The target is the Plasmid stabilization system protein from Gammaproteobacteria.

Target sequence: MTTTIKFEYSQTFQEQLYDRFHYLSKHIGQAASQKLLDGFIDSFENRIKSHPESAPLCEEAADIGLTTYHDYIDPNLQLRVIYRVSTIEGTVYALLFLSTKQSIRQALIRYCLRKE

Starting nanobody, numbered sequentially along its chain: DVQLVESGGGLVQAGGSLRLSCAASGFTFSSYTMYWGRQAPGKGREWVSGIDKGDGSTAYASSVKGRFTISRDNAKNTLYLQMNNLKPEDTALYYCAKALFPIRLVRGGVLIDYWGQGTQVTVSS

Co-folded model of the target and the binder:
Amino acid sequence: MTTTIKFEYSQTFQEQLYDRFHYLSKHIGQAASQKLLDGFIDSFENRIKSHPESAPLCEEAADIGLTTYHDYIDPNLQLRVIYRVSTIEGTVYALLFLSTKQSIRQALIRYCLRKE
Amino acid sequence: DVQLVESGGGLVQAGGSLRLSCAASGFTFSSYTMYWGRQAPGKGREWVSGIDKGDGSTAYASSVKGRFTISRDNAKNTLYLQMNNLKPEDTALYYCAKALFPIRLVRGGVLIDYWGQGTQVTVSS
């Protein structure tokens, strides 16, 4: 019997990915944008599937009491995923998709008010 | 020109079954994740099911899991939704969609490239 880590993506994450896709599409076209973002998601999943808690804890989340959130960064693409792990459910919850220039605190507040 | 044409909707009694089809043209069907969504009167659009390109991995909304089955026939450029044990709350306009990203990323319909016109499903008690 094999246990497989599952990935779940919040509504907020999906909206942020959509926004980034359309921004990039204006500059490099839809095909290149899709390939870049899909590749980023694949890299995230491949890394975290093997070591779900390997990315550092998110300090901004910890500041507001969310002490189990992790901050995965791709420094070459300057993109990040804020996520948490449920070992009971065998699931990685990808909560936020951001560029490294966006405020994590503001994004966390929006996510928490939505109660996804 | 991308076209998605749904068919197979209609009126059915609760507990009954319907099979929806979506004929696709204007793109390489086998290269894209495909998706069924629905919209009940007075409500927003709801994700129902998706099927990925390649190995055909599938996913379902919890409200339909175990009752609905998505499938695709890449040779016929056709997407299917087999709906069993239908309930009145399944009444909606059902539409297929060509997805931009894998099914795990299209929940809620945000990352959809193109939508079909839809086919009406009405489930009577």

All structures and binding outcomes described here are computed predictions rather than measurements.

## Trial 1: Ile103Arg + Val110Arg

With Ile103Arg + Val110Arg in its CDR3 loop, the binder is predicted to underperform the starting nanobody, which remains the working design. Val110 originally rests against the target's Gln14, Glu15 and Tyr18, while Ile103 has no stable partner. The variant cannot be placed reliably on the target, so contacts do not reveal which arginine is responsible.

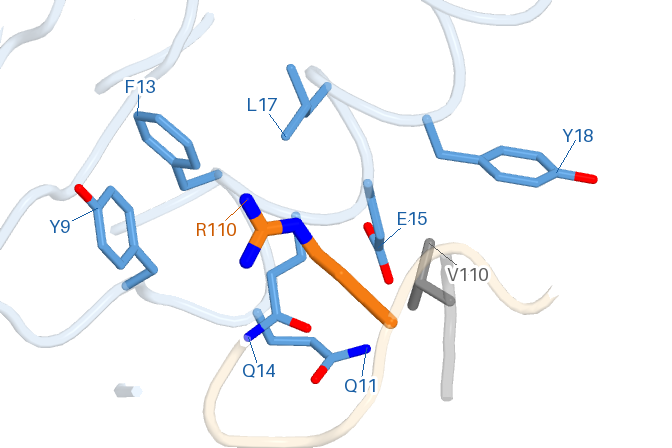
Val110Arg is overlaid on the earlier pose, with the old side chain gray, the new one orange, and target residues including Gln14, Glu15 and Tyr18 blue. Here and below, any dashes link polar atoms that lie close in one sampled model; a bond that most other predictions lack is treated as absent in the text.

## Trial 2: Pro102Lys + Ile103Arg

For Pro102Lys + Ile103Arg, the prediction is a decline in affinity from the working design. Pro102, also in CDR3, only grazes target Asp38. A lysine might seem a natural partner for that acid, but no dependable binding arrangement emerges, and its effect cannot be separated from the arginine's.

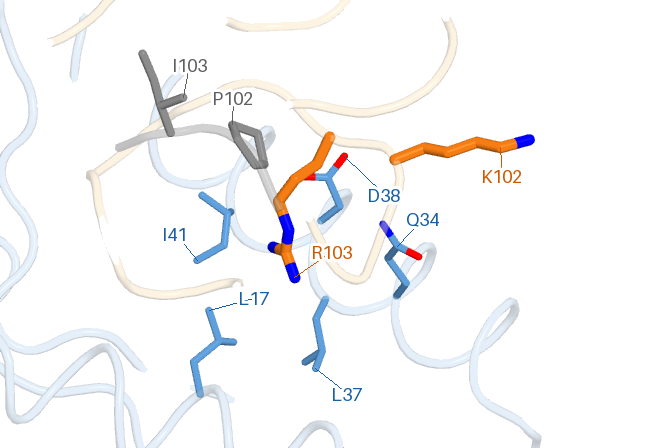
Pro102Lys + Ile103Arg is overlaid on the earlier pose near target Leu37, Asp38 and Ile41.

## Trial 3: Leu100Asn + Pro102Tyr

The predicted affinity with Leu100Asn + Pro102Tyr trails that of the working design by a wide margin. In CDR3, Leu100 lies against target Phe21 and makes a backbone hydrogen bond to target Gln34. Polar asparagine may suit that aromatic surface poorly, though the variant's placement is uncertain and the proline replacement could also contribute.

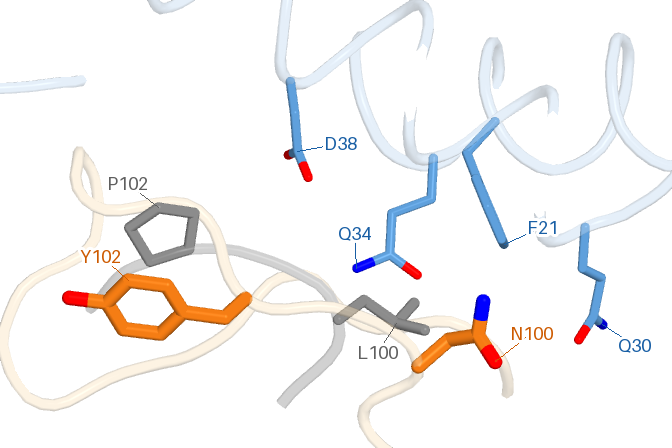
Leu100Asn + Pro102Tyr is shown with target Phe21, Gln34 and Asp38.

## Trial 4: Phe101Leu + Arg107Tyr

Carrying Phe101Leu + Arg107Tyr in CDR3, the binder is expected to fall far short of the working design. Phe101 nestles among the target's Phe21, Gln34, Leu37 and Asp38, whereas Arg107 has no lasting contact. The smaller leucine plausibly underfills this site, but with paired changes and no trustworthy pose, the cause stays open.

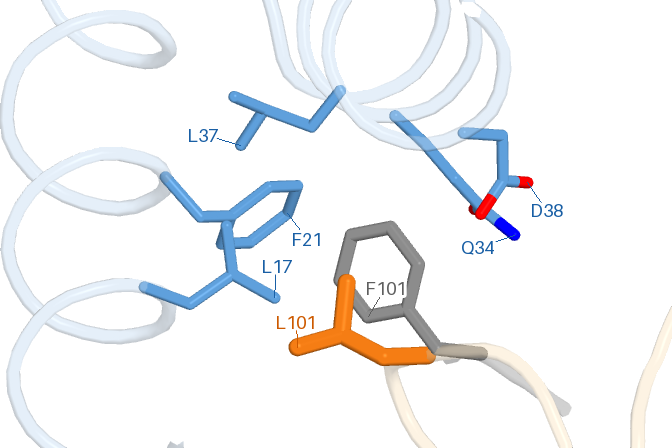
Phe101Leu is shown among target Phe21, Gln34, Leu37 and Asp38.

## Trial 5: Leu105Phe

Leu105Phe brings a decline in predicted affinity from the working design. This CDR3 leucine touches a hydrophobic patch formed by the target's Tyr9, Leu17 and Ile41, and the variant has no well-defined pose. Phenylalanine is also hydrophobic, so its larger, rigid ring is the likely difficulty.

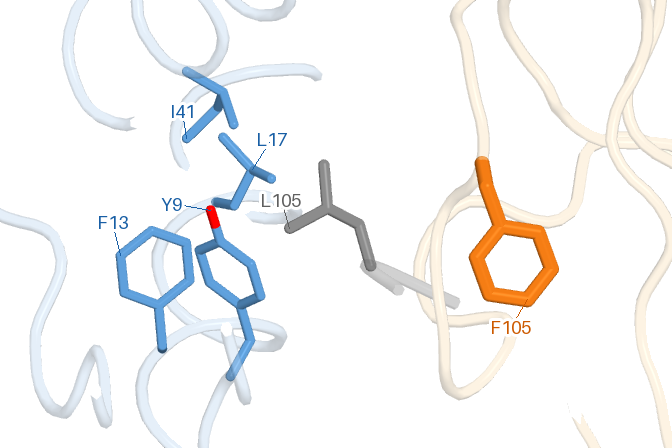
Leu105Phe is overlaid on the earlier pose beside target Tyr9, Phe13, Leu17 and Ile41.

## Trial 6: Phe101Tyr

The modelled affinity with Phe101Tyr is far below that of the working design. A single added hydroxyl leaves the binder without a reliable placement. The original ring sits against target Phe21 and Leu37, where a hydroxyl may lack room or a hydrogen-bonding partner. The starting nanobody is still the working design.

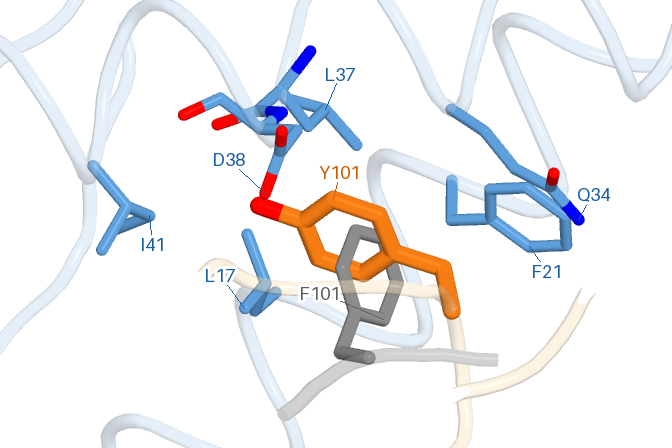
Phe101Tyr is shown with target Leu17, Phe21, Leu37 and Ile41.

## Trial 7: Pro102Arg

With Pro102Arg in place, the binder is predicted to outperform the working design by a large margin, and the change is carried forward. Where proline only brushes target Asp38, arginine lies against it, makes a backbone hydrogen bond to it, and forms a salt bridge with target Asp42. These acids sit about one helical turn apart, a good setting for a long, positive side chain.

The binder also shifts. Its Lys53, in CDR2, pairs with target Glu45, and its Ile103 settles onto target Tyr9 and Ile41. In exchange, binder Arg104, Leu105 and Val110 give up their contacts with target Asp42, Ile41 and Glu15, respectively. One substitution can thus reassign the roles of its neighbours.

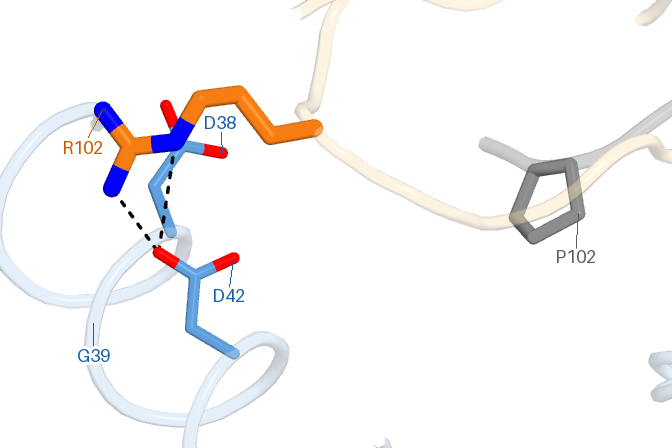
Pro102Arg is shown near target Asp38 and Asp42, with the old binder overlaid on the new pose.

## Trial 8: Asp55Ile + Arg102Glu

For Asp55Ile + Arg102Glu, computed affinity drops steeply from the new working design. Glu102 keeps the backbone hydrogen bond but puts a negative charge beside target Asp38. The salt bridge to target Asp42 disappears, as does the one from binder Lys53 to target Glu45. Charge reversal is the likelier cause, since the CDR2 change at position 55 removes only a glancing contact with target Thr4.

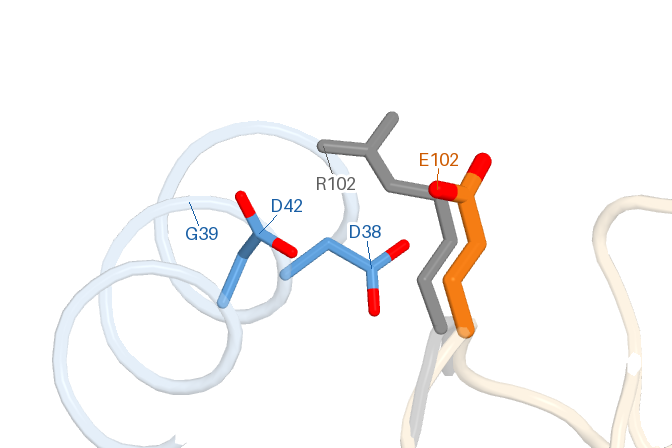
Arg102Glu is shown beside target Asp38, Gly39 and Asp42.

## Trial 9: Tyr32Phe + Leu100Tyr

The affinity expected from Tyr32Phe + Leu100Tyr lags far behind that of the working design. Removing the hydroxyl from Tyr32, in CDR1, costs a hydrogen bond to target Gln34. Tyr100 keeps the leucine's contacts and also reaches target Tyr18. Either the lost bond or the added bulk could be responsible; extra contact does not guarantee improvement.

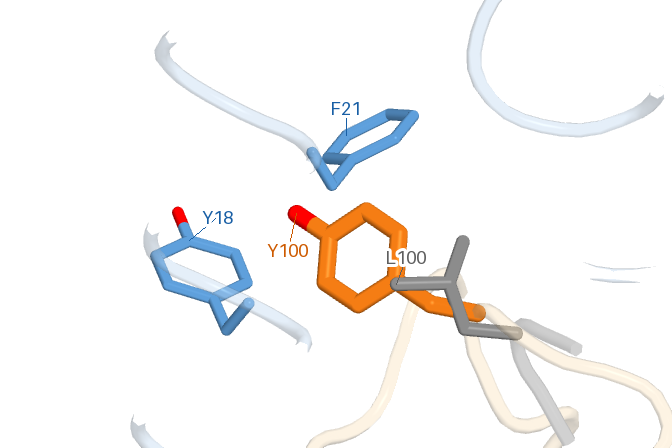
Leu100Tyr is shown with target Tyr18 and Phe21.

## Trial 10: Arg104Ile

With Arg104Ile, the binder is predicted to underperform the working design severely. In CDR3, Arg104 lies along target Phe7 and Glu45, with a backbone hydrogen bond to the latter. Isoleucine loses these contacts and merely skims target Gln14, while binder Lys53 loses its salt bridge to Glu45. A short, branched side chain seems unable to hold this part of the loop in position.

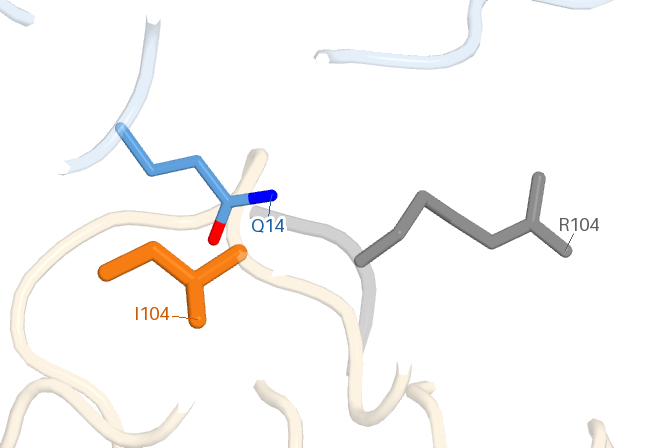
Arg104Ile is shown near target Gln14, with the old binder overlaid on the new pose.

## Trial 11: Ile103Arg

Ile103Arg on its own gives a large predicted decline from the working design. Ile103 now covers target Tyr9 and Ile41, and the arginine variant finds no convincing pose. A charge is probably unwelcome on this hydrophobic patch. The same change may have contributed in trials 1 and 2, although those start from a different pose.

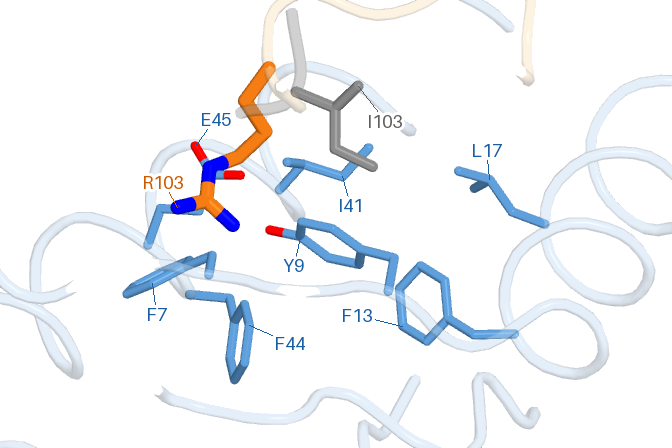
Ile103Arg is overlaid on the earlier pose among target Tyr9, Phe13, Ile41 and Phe44.

## Trial 12: Leu100Asp + Leu105Met

The computed affinity with Leu100Asp + Leu105Met falls far below that of the working design. Leu105 now makes only faint contact with target Phe7, whereas Leu100 still leans on target Phe21. That casts suspicion on putting aspartate against an aromatic ring, but the variant's pose is too uncertain to confirm it.

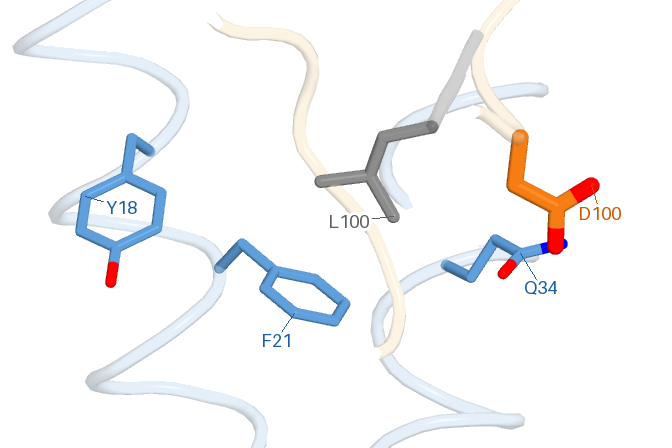
Leu100Asp is shown with target Tyr18, Phe21 and Gln34.

## Trial 13: Arg104Tyr + Val110Tyr

With Arg104Tyr + Val110Tyr in place, the binder is predicted to outperform the working design, and both changes are kept. Tyr104 preserves the packing against target Phe7 and Glu45 and the backbone hydrogen bond, and adds a hydrogen bond to target Lys49. Val110 had rested on target Gln14; Tyr110 only brushes it and target Gln11, while binder Val106 gains contact with Gln14. The contacts point toward Tyr104, but neither change is tested alone.

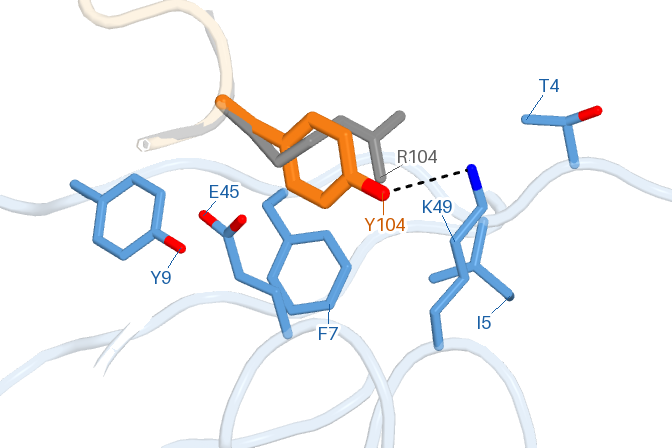
Arg104Tyr is shown with target Phe7, Glu45 and Lys49.

## Trial 14: Arg102His + Tyr104Trp

For Arg102His + Tyr104Trp, modelled affinity declines from the updated working design. His102 forms hydrogen bonds to target Asp38 and Asp42 but no salt bridge. Trp104 loses the bonds to target Glu45 and Lys49 and scarcely reaches target Phe7 and Tyr9, while binder Val106 leaves target Tyr9 and Gln14. New contacts from binder Tyr32 to target Asp38 and binder Leu105 to target Gln14 apparently do not compensate.

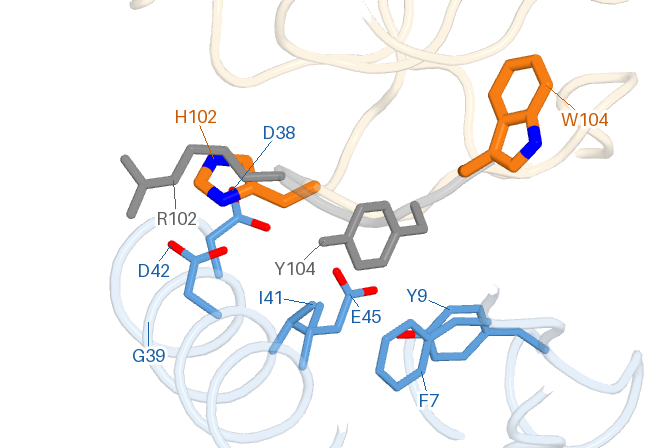
Arg102His + Tyr104Trp is shown with target Phe7, Tyr9, Asp38, Asp42 and Glu45.

## Trial 15: Leu111Ala

The affinity predicted for Leu111Ala trails far behind that of the working design. Leu111, late in CDR3, spans target Gln14 and Tyr18, while alanine reaches only Gln14. Because this change is made alone, it suggests that hydrophobic cover over the Tyr18 ring matters considerably.

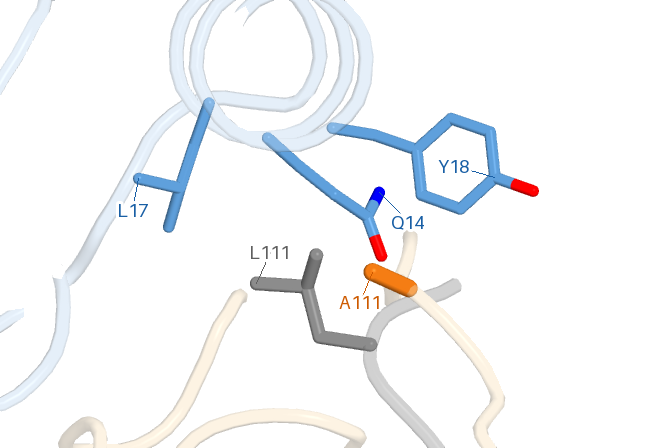
Leu111Ala is shown beside target Gln14, Leu17 and Tyr18.

## Trial 16: Arg102Lys + Tyr104Leu

With Arg102Lys + Tyr104Leu, the binder is expected to fare much worse than the working design. Lys102 retains the contacts with target Asp38 but misses the salt bridge to Asp42, suggesting that arginine's reach and shape matter alongside its charge. Leu104 trades the contacts with target Phe7, Glu45 and Lys49 for a slight touch on target Tyr9, which binder Val106 no longer covers. Either change could account for the loss.

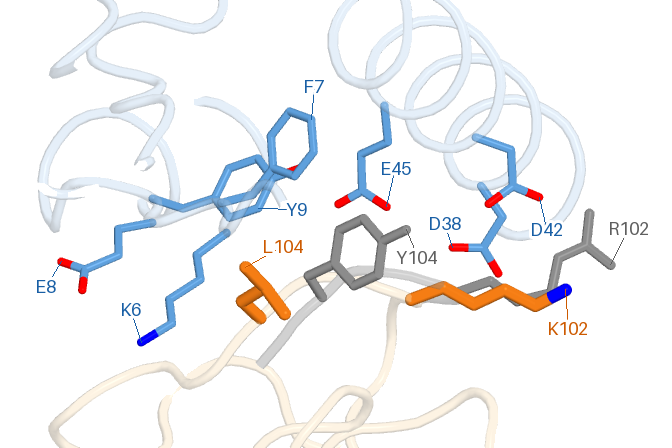
Arg102Lys + Tyr104Leu is shown with target Phe7, Tyr9, Asp38, Asp42 and Glu45.

## What the predictions favor

The overall best design carries Pro102Arg + Arg104Tyr + Val110Tyr. It is predicted to bind far better than the starting nanobody, with a confidently modelled interface.

Final sequence: DVQLVESGGGLVQAGGSLRLSCAASGFTFSSYTMYWGRQAPGKGREWVSGIDKGDGSTAYASSVKGRFTISRDNAKNTLYLQMNNLKPEDTALYYCAKALFRIYLVRGGYLIDYWGQGTQVTVSS

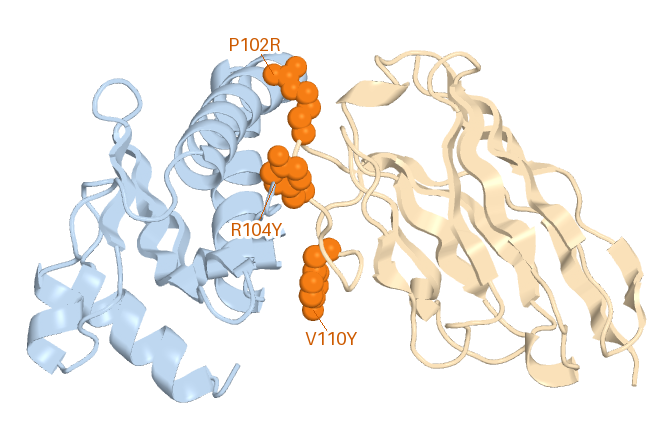
The final complex shows the target in pale blue and the binder in pale orange, with side chains that differ from the start as orange spheres.

The predictions favor a CDR3 that lays hydrophobic side chains across the target's helices and adjoining strand. Leu100 covers target Tyr18 and Phe21, and Phe101 fits among target Leu17, Phe21, Leu37 and Ile41. Ile103 meets target Tyr9 and Ile41, Val106 meets target Tyr9 and Gln14, and Leu111 spans target Gln14 and Tyr18.

Beside this surface, the target's acidic Asp38, Asp42 and Glu45 favor positive partners, supplied by binder Arg102 and Lys53. Arginine at 102 is the clearest single gain. Position 104 favors a side chain that lies along target Phe7 and Glu45 while preserving the backbone hydrogen bond, as arginine and tyrosine do, with tyrosine also reaching target Lys49.

Single changes argue against a hydroxyl on Phe101, arginine at 103, isoleucine at 104, alanine at 111 and, in the starting pose, phenylalanine at 105. Paired changes argue more tentatively against polar or charged replacements for Leu100, removing the Tyr32 hydroxyl, leucine or tryptophan at 104, and exchanging Arg102 for glutamate, histidine or even lysine.